The binder covers one face of a carrier domain-containing protein from Paracoccaceae: a helix near the N-terminus, the loop that follows it, and the edge of a later helix. The binder is a 118-residue nanobody, numbered sequentially rather than by an antibody scheme.

Target sequence: MTKLDADQVIAWTTKYLTDFLDLPPEAFDLDAEFAALGLDSVDSVIIGGAFEETFNCEIDATLFLRNANLRSLIDDLRQSGLVA

Starting nanobody: QVQLVESGGGLVQPGGSLRLSCVDSRSIIEYYIVNWYRQAPGKERELVAALNVVDSTNYADSVKGRFTISRDNAKNTVYLQMRDLKPEDTAVYYCNLESLDRGGENPWGQGTQVTVSS

All structures and outcomes here are computed predictions, unverified by experiment. Each candidate is built from, and compared with, the best design so far, called the reference.

## Candidate 1: N52I

The predicted affinity class for N52I is compromised. N52, in CDR2, only grazes target P25, and with isoleucine the model cannot place the nanobody reliably. So faint a contact does not explain the loss, though a polar amide may suit this spot better than a branched hydrocarbon.

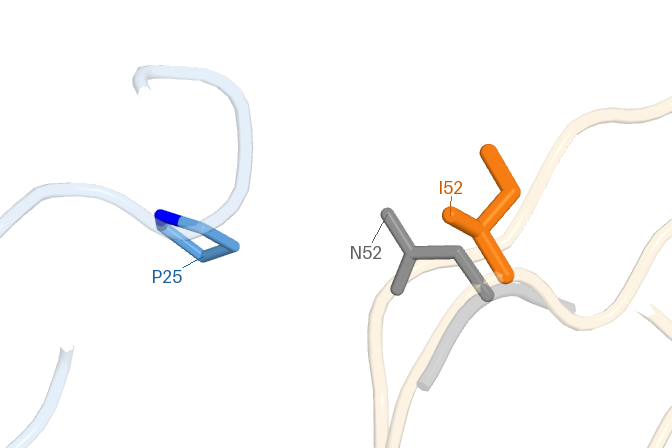
N52I near target P25, overlaid on the earlier pose, with the old side chain gray, the new one orange and target residues blue. Here and below, any dashes link polar atoms that lie close in one sampled model; a bond that most other predictions lack is treated as absent in the text.

## Candidate 2: Y32K

Modelled with the target, the Y32K variant is seemingly a stronger binder. In CDR1, tyrosine rests against target D7, whereas lysine forms a salt bridge with it. Giving that carboxylate a positive partner is the likely benefit. This becomes the reference.

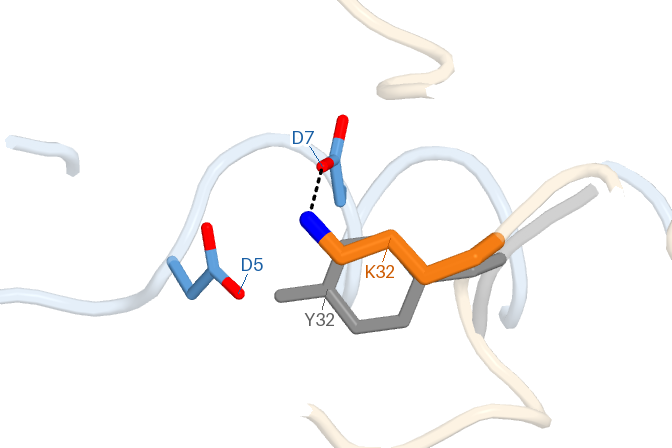
Y32K beside target D5 and D7.

## Candidate 3: V34M, V53I, V54F

The binder with V34M, V53I and V54F is predicted to underperform the reference badly. V34 has no persistent target contact, while in CDR2, V53 lies against target T14 and V54 against target K15, T18 and P25. No dependable pose remains. The larger side chains may crowd the helix, but their effects cannot be separated.

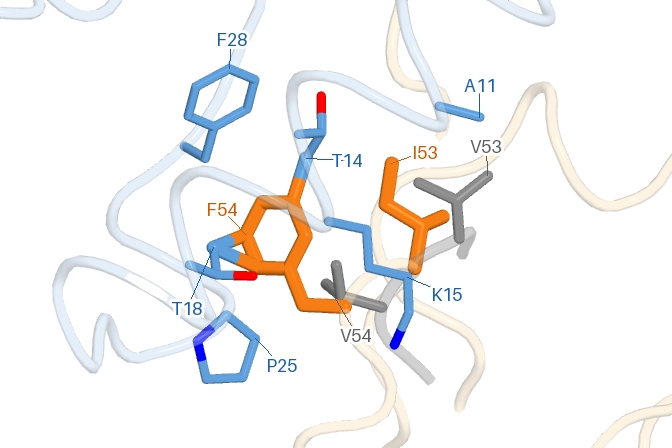
V53I and V54F with target A11, T14, K15, T18 and P25.

## Candidate 4: K32I, L100V, D101S

Predicted affinity for the K32I, L100V, D101S variant goes down sharply. In the reference, K32 pairs with target D7, and CDR3 residues L100 and D101 hydrogen-bond to it through the backbone. L100 also covers target I10 and A11, while D101 touches target A6 and I10 and forms a salt bridge with target R78. The variant has no convincing placement. Removing two charges and shortening the leucine leaves several possible causes.

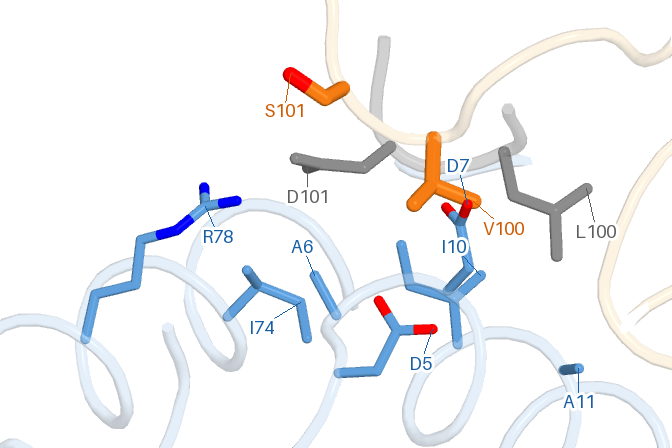
L100V and D101S overlaid on the earlier pose, near target A6, D7, I10, A11 and R78.

## Candidate 5: Y31L

The computed affinity class for Y31L is severely compromised. Y31 in CDR1 lies across target D7, Q8 and A11 and hydrogen-bonds to Q8. With leucine, the binding geometry becomes uncertain. A purely nonpolar side chain may be a poor neighbour for this largely polar patch.

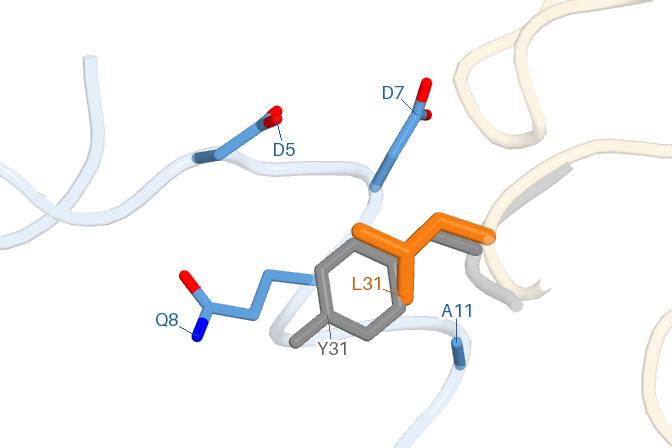
Y31L with target D7, Q8 and A11.

## Candidate 6: K32Y, V53N, D101Y

In the model, the K32Y, V53N, D101Y variant looks like a much weaker binder. The replacements remove the charges that pair with target D7 and R78 and put a polar amide where valine meets target T14. No reliable complex emerges. K32Y reverses an earlier gain, so it probably contributes, but its share is unknown.

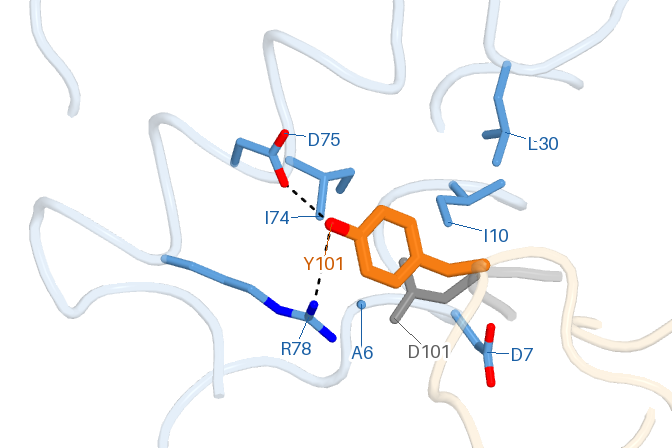
D101Y with target A6, D7, I10 and R78.

## Candidate 7: Y31S, S56Y

The binder with Y31S and S56Y is predicted to outbind the reference. S31 still touches target D7 and Q8, but gives up the A11 contact and the hydrogen bond to Q8. In CDR2, Y56 extends the serine's contact with target P25 to E26 as well, and binder I28 now meets target Q8.

A broad ring plausibly covers the loop better, while serine keeps position 31 polar. Neither replacement is tested alone, and both carry forward in the new reference.

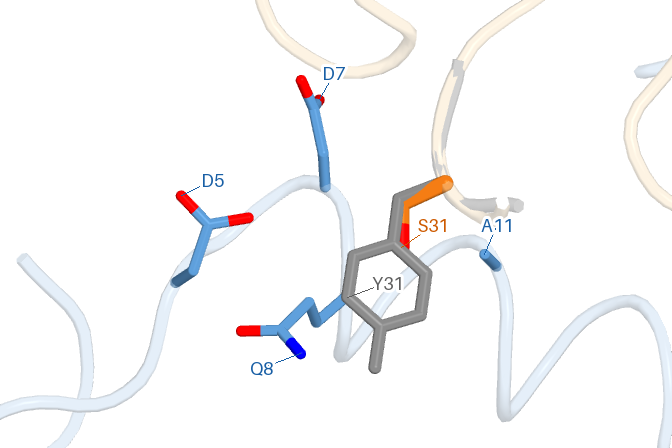
Y31S with target D7, Q8 and A11.

## Candidate 8: R102Q

Predicted affinity for the R102Q variant stays about the same. Neither arginine nor glutamine at this CDR3 position keeps a lasting contact with the target, which probably explains the indifference. The reference retains R102.

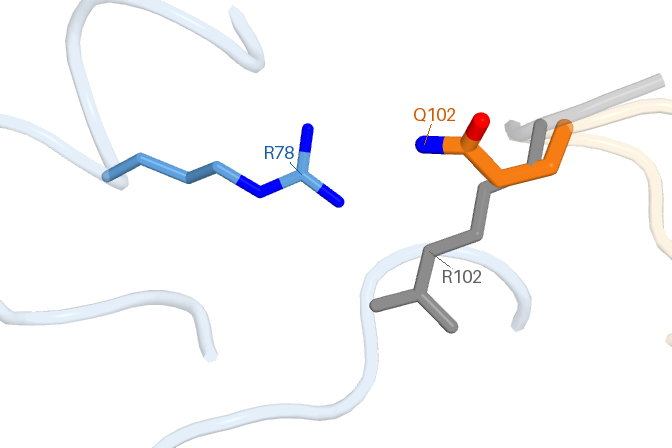
R102Q with target R78.

## Candidate 9: S31Y, K32Y, V34M

The modelled affinity class for S31Y, K32Y and V34M is heavily compromised. Y31 regains target A11 and the hydrogen bond to Q8, Y32 trades the salt bridge with target D7 for a hydrogen bond and packing, and M34 stays off the interface, like the valine.

Elsewhere, binder I28 loses target Q8, binder V53 loses target A11, and binder N52 loses a hydrogen bond to the backbone of target P25. Those losses and the missing charge pair seem to outweigh the tyrosines' new contacts.

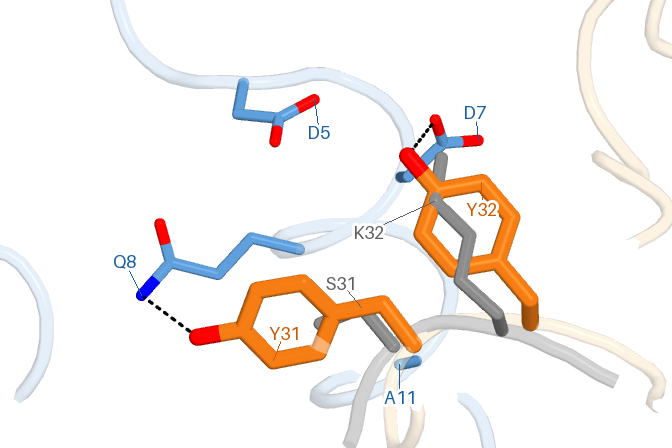
S31Y and K32Y with target D5, D7, Q8 and A11.

## Candidate 10: V53I, V54A

The V53I, V54A variant appears to bind far more weakly in the model. V53 sits on target A11 and T14, and V54 on target K15, T18 and P25. With one enlarged and the other trimmed, the nanobody finds no trustworthy pose. The valines may fit the helix closely, although V53I is shared with candidate 3 and could account for both results.

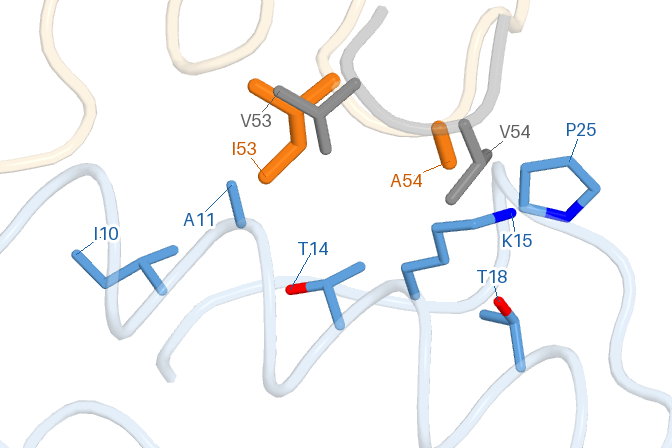
V53I and V54A with target A11, T14, K15, T18 and P25.

## Candidate 11: E30M, S31G, L100N

The binder with E30M, S31G and L100N is expected to fall far short of the reference. E30 loses the charge that pairs with target K15, glycine removes the side chain beside target D7 and Q8, and asparagine brings polarity to the hydrophobic target I10 and A11. The model cannot settle on a complex, and any of the three could be responsible.

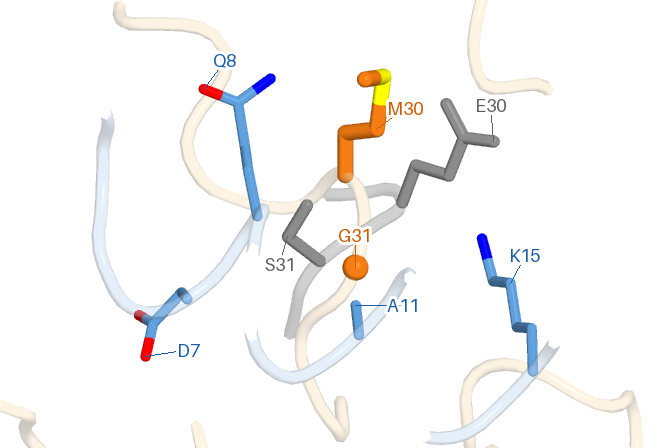
E30M and S31G overlaid on the earlier pose, near target D7, Q8, A11 and K15.

## Candidate 12: Y56W, D101R, R102S

Predicted affinity for the Y56W, D101R, R102S variant drops steeply. Tryptophan adds bulk where Y56 meets target P25 and E26, and arginine replaces the acidic partner of target R78. R102 has no steady contact to lose. The resulting placement is uncertain, so crowding and charge repulsion are only possible explanations.

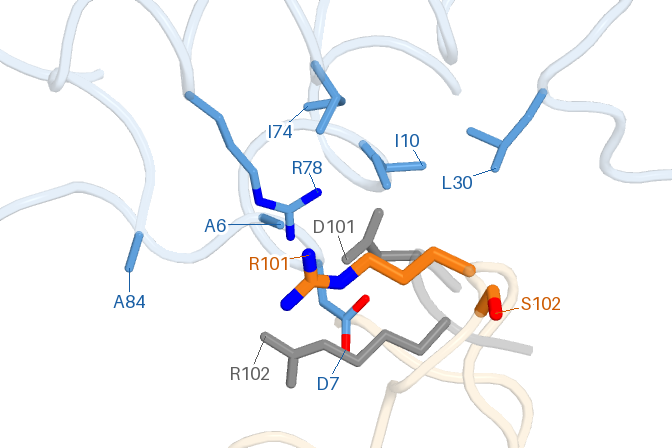
D101R and R102S overlaid on the earlier pose, near target A6, D7, I10 and R78.

## Candidate 13: K32R, D101S, R102Q

The predicted affinity class for K32R, D101S and R102Q is greatly improved. R32 keeps the salt bridge with target D7 and also packs against it. S101 gives up target A6, I10 and R78, but keeps the backbone hydrogen bond to D7 and adds another. Q102 just brushes target R71.

Binder I33 and Y56 gain contacts with target F28 and A27, respectively. Binder E30 exchanges its salt bridge with target K15 for a backbone hydrogen bond, while binder I28 loses target Q8 and binder N52 loses its bond to target P25.

Surrounding D7 with hydrogen-bond donors, and removing a nearby negative charge, is a plausible explanation. R102Q made little difference alone, which points toward the other two without separating them. All three enter the reference.

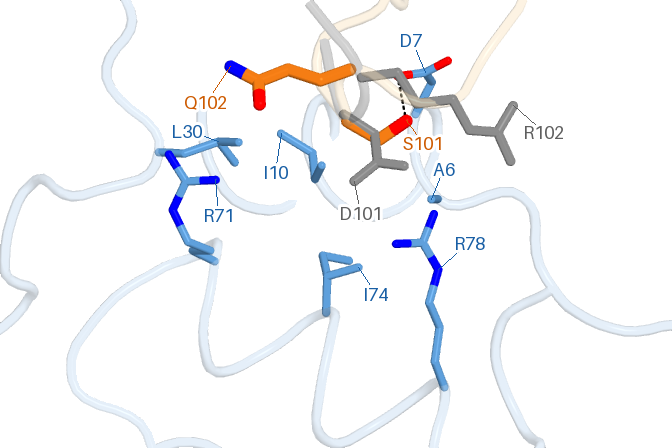
D101S and R102Q with target D7, I10, R71 and R78.

## Candidate 14: D55L

Modelled in the complex, D55L is seemingly a much weaker binder. D55 in CDR2 hardly reaches target P25, and leucine makes no steady contact. Binder V54 gains P25, but binder I33 and L100 lose target F28, and binder Y56 loses target A27. The nanobody's own R71 also comes close to target K15, bringing two positive charges together. The aspartate may therefore act indirectly, by shaping CDR2 or balancing local charge.

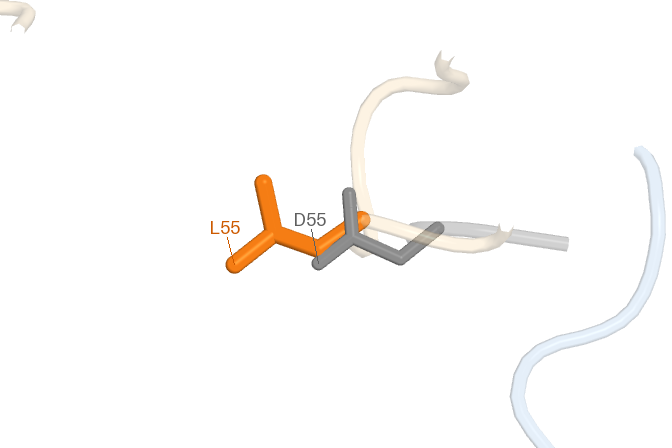
D55L, with no target residue close enough to be drawn.

## Candidate 15: V53Y, L100S, S101T

The binder with V53Y, L100S and S101T is computed to trail the reference by a wide margin. Y53 adds target I10 to its A11 and T14 contacts. S100 keeps I10 and the backbone bond to target D7, but loses target A11 and F28. T101 exchanges both bonds to D7 for packing on target A6 and I10 and a hydrogen bond to target R78.

Binder V54 gains target P25, but binder I33 loses target F28, and the hydrogen bonds from binder E30 to target K15 and from binder N52 to the target E26 backbone disappear. The new contacts apparently cannot make up for a looser hold on D7 and F28.

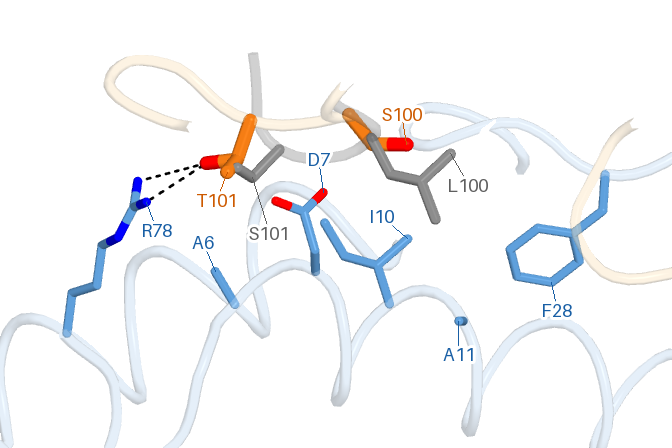
L100S and S101T with target D7, I10, A11, F28 and R78.

## Candidate 16: S101L

Predicted affinity for the S101L variant goes down markedly. Leucine touches target I10 but loses both of serine's hydrogen bonds to target D7. Binder V54 gains target P25, while binder I33, N52 and Y56 lose target F28, E26 and A27, respectively. This single replacement suggests that bonding to D7 helps seat the whole interface.

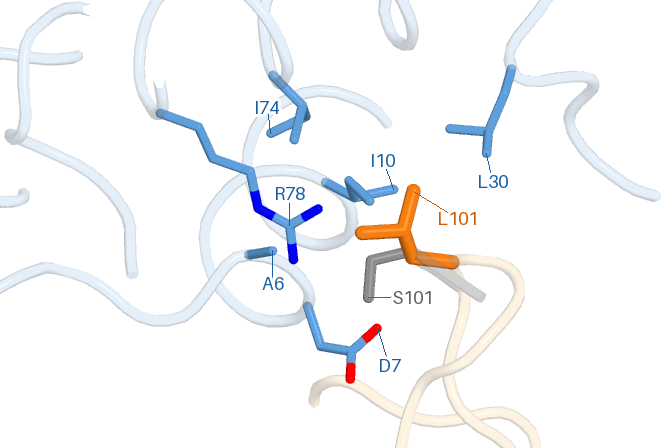
S101L with target A6, D7, I10 and R78.

## What the predictions favor

The best design is candidate 13, with Y31S, Y32R, S56Y, D101S and R102Q relative to the start. It has a confidently modelled interface and is predicted to bind far better than the starting nanobody.

Final nanobody: QVQLVESGGGLVQPGGSLRLSCVDSRSIIESRIVNWYRQAPGKERELVAALNVVDYTNYADSVKGRFTISRDNAKNTVYLQMRDLKPEDTAVYYCNLESLSQGGENPWGQGTQVTVSS

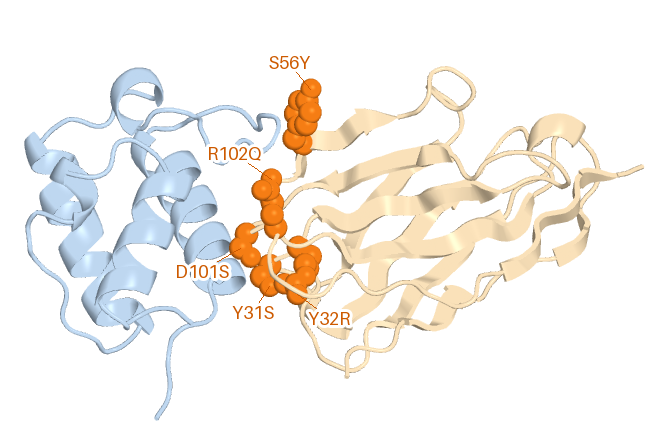
The final complex, with the target pale blue, the binder pale orange and side chains that differ from the start as orange spheres.

The predictions favor an interface centred on target D7, with a positive side chain at binder position 32 and hydrogen bonds from binder S99, S101 and the L100 backbone. Position 101 does best as serine, and its original salt bridge to target R78 appears dispensable. Position 31, beside target D7 and Q8, seems to prefer a polar side chain, while position 102 accepts arginine or glutamine.

Along the helix, the favored designs keep binder L100 on target I10 and A11, and compact valines at 53 and 54 on target A11, T14, K15 and T18. At the target loop, binder Y56 covers P25 to A27, N52 bonds to the E26 backbone, and I33 joins L100 against F28. Much of the support for these choices comes from combined replacements.

The clearest things to avoid are the hydrophobic replacements that lower predicted affinity on their own: leucine at binder position 31, 55 or 101, and isoleucine at 52.